Student: How does a small protein grip a surface where acidic side chains lie among tyrosines, prolines and exposed backbone? The target is a peptidase A2 domain-containing protein from Bacillales.

Target sequence: MDIHYDGNLLTVELTVQYRSQSMKISDVIVDTGSSHTVFSPDVLEKIGVTYENGDPVYEAYGIGGTVPFYTKILDEIIIDSLRLERVEVDVGMLPKSHQGLLGLDILQANGFVVDLDKLELRLPESIS

Starting minibinder, 82 residues: QRRRVSEKVLDFLRELFEEFLELGVDAFLAKYGVRVDDDQRAKMERARERVLRNGKEGYERQAMKFIQVALATMQPQIAAVQ

Co-folded model of the target and the binder:
Amino acid sequence: MDIHYDGNLLTVELTVQYRSQSMKISDVIVDTGSSHTVFSPDVLEKIGVTYENGDPVYEAYGIGGTVPFYTKILDEIIIDSLRLERVEVDVGMLPKSHQGLLGLDILQANGFVVDLDKLELRLPESIS
Amino acid sequence: QRRRVSEKVLDFLRELFEEFLELGVDAFLAKYGVRVDDDQRAKMERARERVLRNGKEGYERQAMKFIQVALATMQPQIAAVQ
């Protein structure tokens, strides 16, 4: 799939499904520096994802202090030709109204190649 | 890297959020000895008004934002619950 590069950040578009609703999310940062995939609460509210009593809440410790987020299991995430089912994601505020971060929990676990020359996010080819 | 917030702490923070909604900003801050600047105070007033205006949908969104702030600013109260 094509990566969009604005001179600062690399972004992709992906599709998420929660219960009976799905949507495409653009402006998802390809972030090899993040261990977890995160979506903005404003974005996921559009398909009915909201904090509910009992959802796990975590604090992440970083240079700017602590950032709280909650987790949800999305029914499906579609990235190019890859369909992932029952995917745990973090939900939390992102800077500059970015809609998501695609992290190593998906990128590394599925062997994605980030091709900066072609501006392409792809799965490795099969070796037979 | 990340640490789970216990259910006991989350329950306390939800009760605290309900009290914030009931008392209003100034009375809540005075009760718990919390100090905020004018900008933050104005944001708290607008957040409370959104919850009161928007009902259940506004409640859940603002509850998480309140929990974020309380974890940063009300550690003595949180420690007393643990």

Tutor: It has to trade contacts with water for suitable polar and nonpolar partners. Every structure and binding outcome here is a prediction, with no measured affinity behind it.

Student: Start with Arg61Lys in the binder's helix 4. The starting design has no reliable placement on the target, so its contacts are unknown. Is binding increased, decreased or unchanged?

Tutor: Unchanged, by prediction. Lysine keeps the positive charge, and the placement stays uncertain.

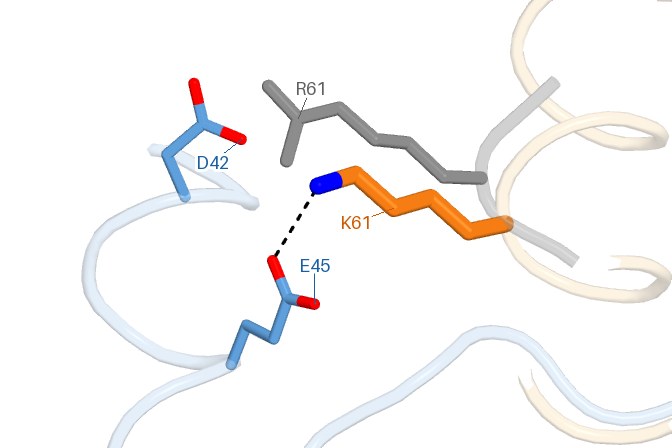
Arg61Lys with target Asp42 and Glu45; in close-ups, the old side chain is gray, the new one orange and target residues blue. These views use one predicted model apiece and draw its polar contacts as dashes; a bond that most other predictions lack is treated as absent in the text.

Student: I need a binder at least as good as the running best, still the start. Does Arg2Leu, in the opening loop, clear that bar?

Tutor: No, it is predicted to fall short. Neither version docks convincingly, so contacts cannot say why.

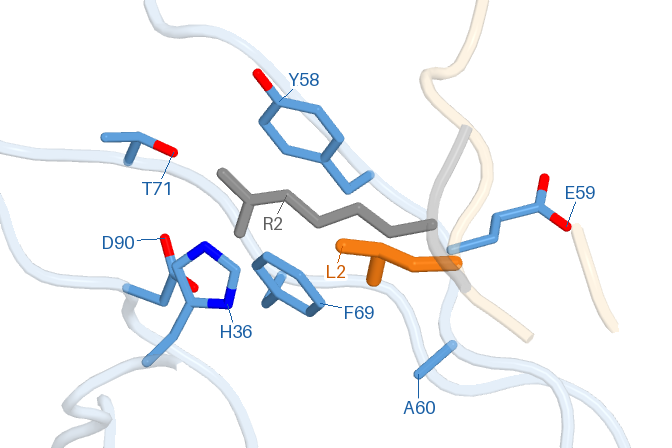
Arg2Leu with target residues including His36, Tyr58, Phe69 and Asp90.

Student: Would Lys8Arg, in helix 1, hurt how this binder sticks?

Tutor: No, likely no real effect. The charge is conserved, and the computed binding mode remains unsettled.

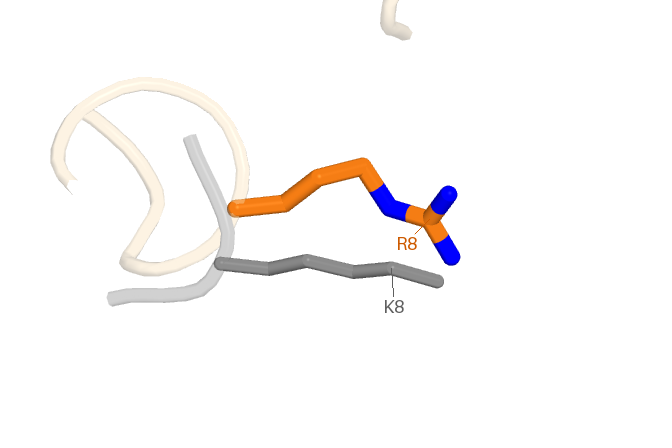
Lys8Arg, with no target residue near enough to draw.

Student: Classify the effect of Leu71Arg, in helix 4.

Tutor: Predicted binding decreases. A nonpolar side chain becomes charged, but there are no trustworthy contacts to explain the loss.

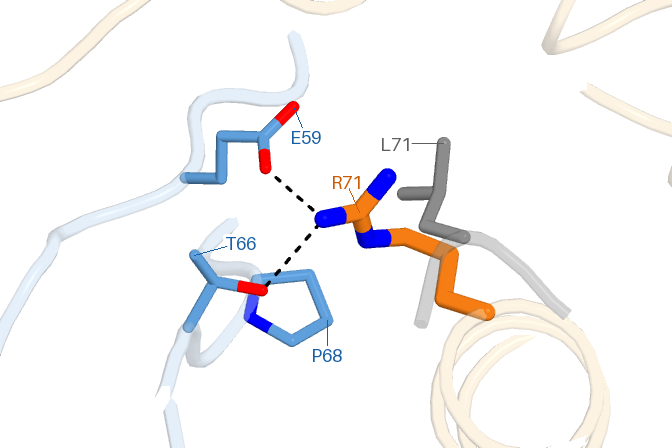
Leu71Arg with target Glu59, Thr66 and Pro68.

Student: Arg61Asp reverses a charge in helix 4. Does it at least match the start?

Tutor: Yes, it is predicted to surpass it by far, and becomes the running best. The binder now has a defined placement, with its Asp61 resting against target Thr50 and hydrogen-bonding to the backbone of target Tyr51. That fit may outweigh the like charge of target Glu45 nearby.

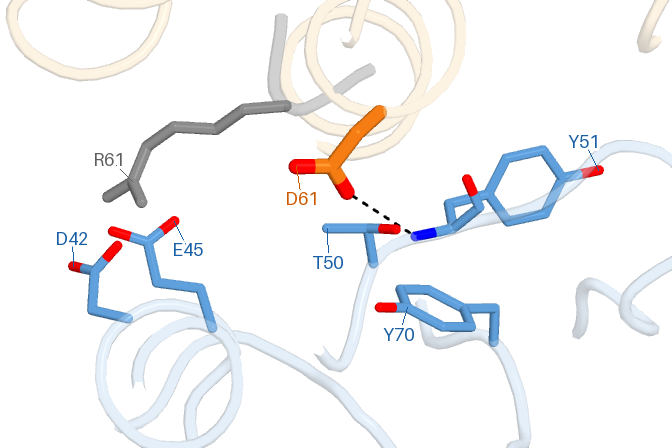
Arg61Asp with target Asp42, Glu45, Thr50, Tyr51 and Tyr70.

Student: The binder's loop residue Arg3 holds target Glu59 by a salt bridge and a hydrogen bond between backbones. Would Arg3Glu hurt?

Tutor: Yes, it's predicted to hurt. The backbone bond survives, and the glutamate touches and hydrogen-bonds to target Tyr61. Binder Gln1 and Leu71 also gain contacts, but replacing the salt bridge with two like charges probably costs more.

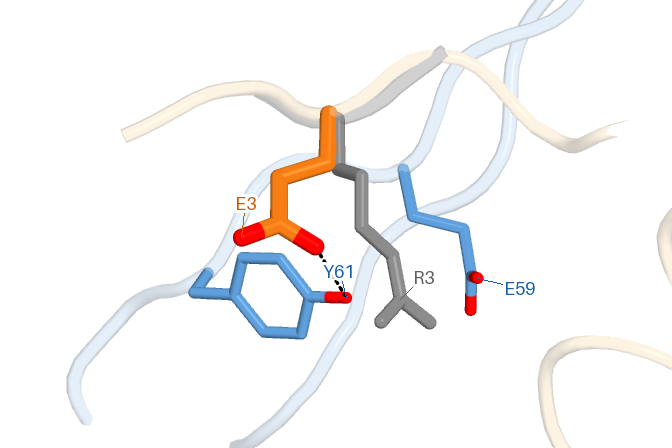
Arg3Glu with target Glu59 and Tyr61.

Student: Binder Lys43, in helix 3, lies against target Met93. How would you classify Lys43Thr?

Tutor: Predicted binding increases, and the edit is carried forward. Threonine meets the same methionine, perhaps more cheaply than a long, flexible, charged side chain can.

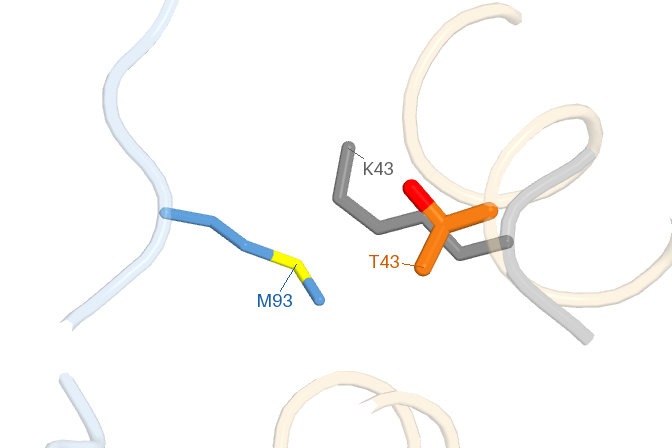
Lys43Thr with target Met93.

Student: In that helix, binder Arg46 only grazes target Asp42. Is Arg46Asn as good as the running best?

Tutor: Yes, it matches it in the predictions, but is not kept. Asparagine makes no lasting target contact, suggesting that the arginine contributes little here.

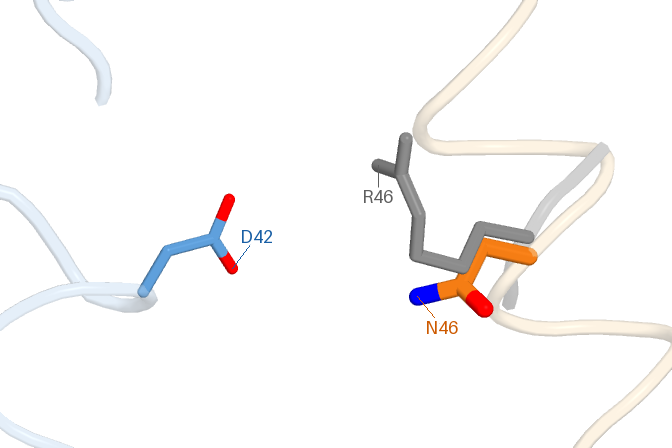
Arg46Asn with target Asp42.

Student: Binder Asp61 contacts target Thr50 and Tyr51, close to the target's acidic Glu45. Would Asp61Thr hurt?

Tutor: Yes, weaker binding is expected. Threonine keeps the bond to the target's Tyr51 backbone but loses the Thr50 packing. That loss may matter more than gains elsewhere, such as a salt bridge from binder Arg50 to target Asp42.

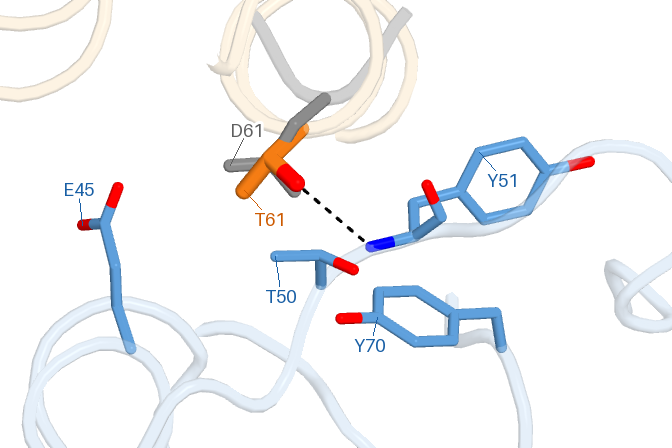
Asp61Thr with target Glu45, Thr50, Tyr51 and Tyr70.

Student: Asp61Arg swaps that same aspartate for the starting residue. Increased, decreased or unchanged?

Tutor: Predicted binding is greatly decreased. Arginine touches target Thr50 and forms a salt bridge with target Glu45, but the bond to target Tyr51 disappears, as does binder Arg3's bridge to target Glu59. Charge pairing apparently cannot replace the aspartate's fit.

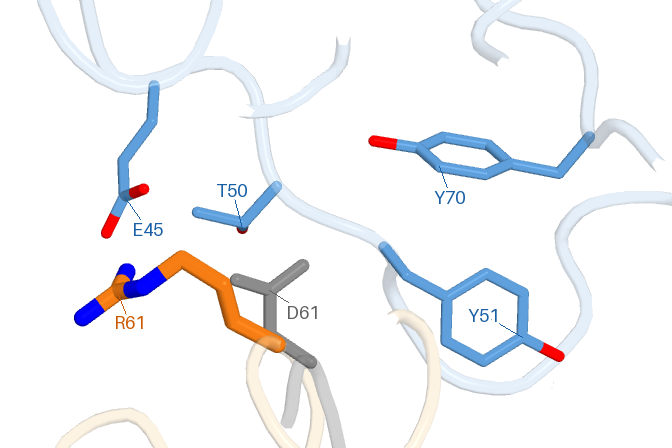
Asp61Arg with target Glu45, Thr50, Tyr51 and Tyr70.

Student: Does Asp61Tyr, at the same spot, clear the bar set by the running best?

Tutor: No, it is predicted to fall far short. Tyrosine hydrogen-bonds to target Asp42 instead of making the aspartate's contacts. Binder Arg50 loses its salt bridge to target Glu45, and binder Lys65 loses those to both acids. The ring may be too bulky for this polar arrangement.

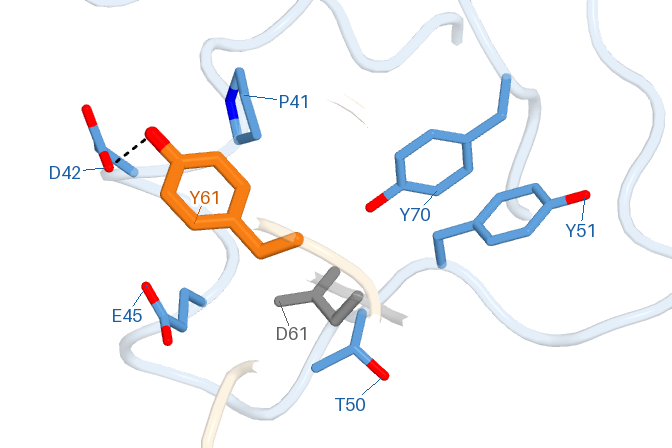
Asp61Tyr with target residues including Asp42, Glu45, Thr50 and Tyr51.

Student: Binder Gln68, in helix 4, touches target Pro68 and hydrogen-bonds to the backbone of target Val91. Would Gln68Leu hurt?

Tutor: No, it is actually predicted to help, and joins the running best. Leucine gives up the hydrogen bond but nestles against target Pro68 and Phe69. Those nonpolar rings probably suit a hydrocarbon better than an amide, which is costly to pull from water.

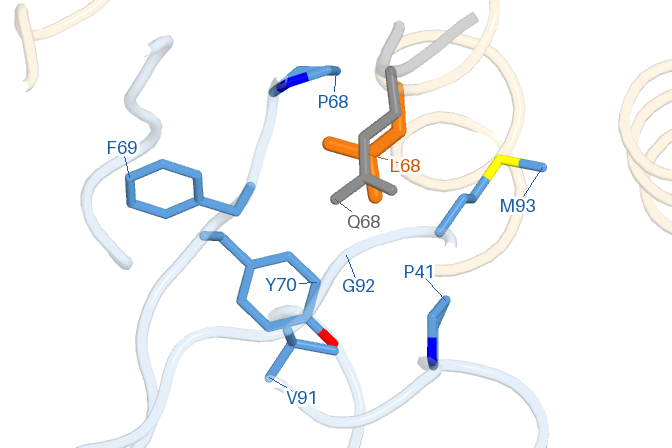
Gln68Leu with target residues including Pro68, Phe69 and Val91.

Student: The binder's loop residue Arg4 leans on target Pro56 and Tyr58. Classify Arg4Met.

Tutor: Computed binding is unchanged, so arginine stays. Methionine retains only the tyrosine contact, which suggests that neither the charge nor the proline contact is essential.

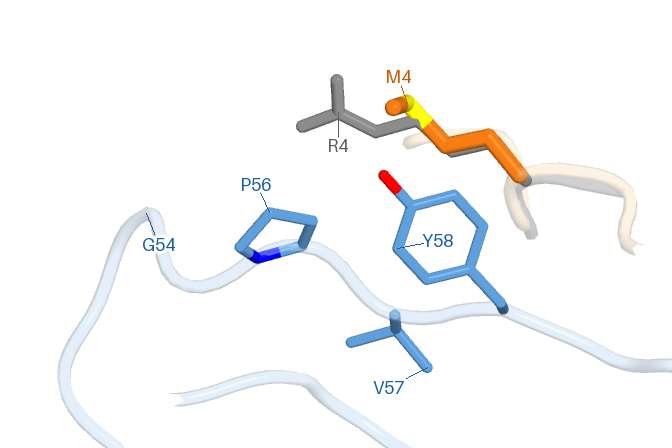
Arg4Met with target Gly54, Pro56, Val57 and Tyr58.

Student: Binder Glu60, in helix 4, just brushes target Tyr51 and Asn53. Does Glu60Asn measure up to the running best?

Tutor: Yes, it is a predicted tie, and is not adopted. Asparagine only skims target Tyr51, so little seems to be at stake.

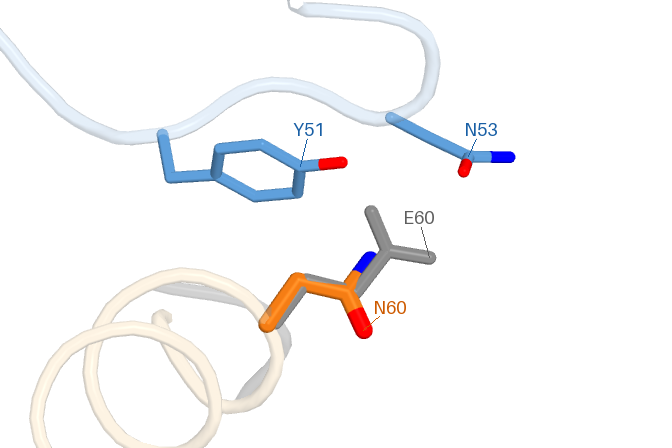
Glu60Asn with target Tyr51 and Asn53.

Student: Would Glu60Pro, replacing that same lightly engaged glutamate, hurt?

Tutor: No, no real effect is expected, and glutamate stays. Proline settles against target Asn53. It often disrupts helices, but this position appears tolerant.

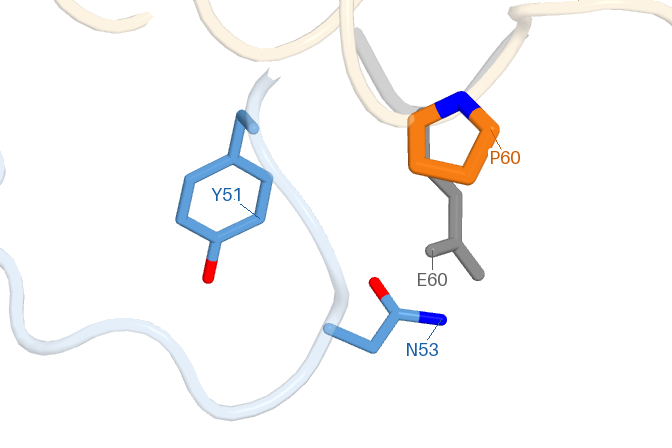
Glu60Pro with target Tyr51 and Asn53.

Student: With Leu68 now in the binder, its Asp61 still contacts target Thr50 and Tyr51. How do you classify Asp61Arg in this background?

Tutor: Predicted binding decreases, plainly though less steeply than before. Arginine again touches target Thr50 and pairs with target Glu45, and again the missing bond to the target's Tyr51 backbone is a likely cost.

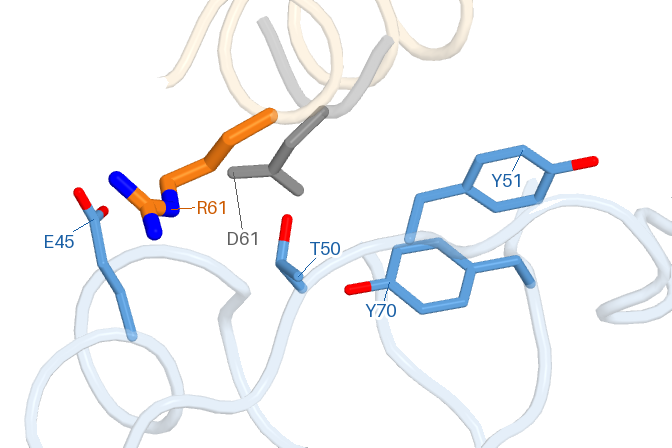
Asp61Arg in the Leu68 binder, with target Glu45, Thr50, Tyr51 and Tyr70.

Student: Binder Met64, in helix 4, sits among target Tyr51, Val57 and Tyr70. Is Met64Tyr at least as good as the running best?

Tutor: No, its predicted binding is far weaker. Tyrosine keeps those neighbors and adds hydrogen bonds to the backbones of target Tyr70 and Val91. Meanwhile, binder Gln1 gains a backbone bond to target Tyr61, and binder Arg2 loses its packing against target Tyr58. The contacts alone don't explain so large a drop, though a rigid ring may fit poorly where methionine can flex.

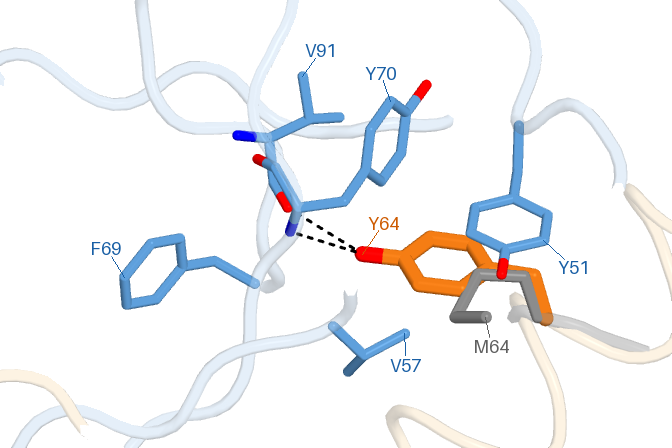
Met64Tyr with target Tyr51, Val57, Phe69, Tyr70 and Val91.

Student: Which design is best overall?

Tutor: The Lys43Thr/Arg61Asp/Gln68Leu variant, which has a confidently modelled interface and is predicted to bind far better than the start.

Its sequence: QRRRVSEKVLDFLRELFEEFLELGVDAFLAKYGVRVDDDQRATMERARERVLRNGKEGYEDQAMKFILVALATMQPQIAAVQ

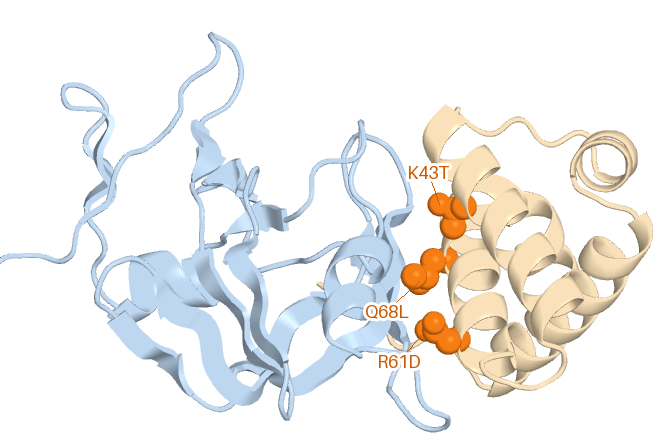
The final complex, with the target pale blue, the binder pale orange and side chains that differ from the start as orange spheres.

Student: So what does this target want from a binder?

Tutor: In helix 4, the predictions favor aspartate at 61, the only residue tried there seen to combine packing against target Thr50 with a bond to the target's Tyr51 backbone. They favor flexible methionine at 64, among target Tyr51, Val57 and Tyr70, and nonpolar leucine at 68, against target Pro68 and Phe69. In helix 3, they prefer compact threonine at 43, beside target Met93.

Around these, binder Arg46, Arg50 and Lys65 meet the target's acidic Asp42 and Glu45, though Arg46 appears replaceable. In the opening loop, binder Arg3 and Val5 pair backbones with target Glu59 and Val57, while binder Arg2 forms a salt bridge with target Asp90. Binder positions 4 and 60 tolerate the edits tried.

The predictions disfavor glutamate at binder position 3, tyrosine at 64, and arginine, threonine or tyrosine at 61. Leucine at 2 and arginine at 71 also fare worse, though only the uncertainly placed start speaks to those. An added hydrogen bond or salt bridge is no guarantee of better predicted binding, so weigh it against the contacts it displaces.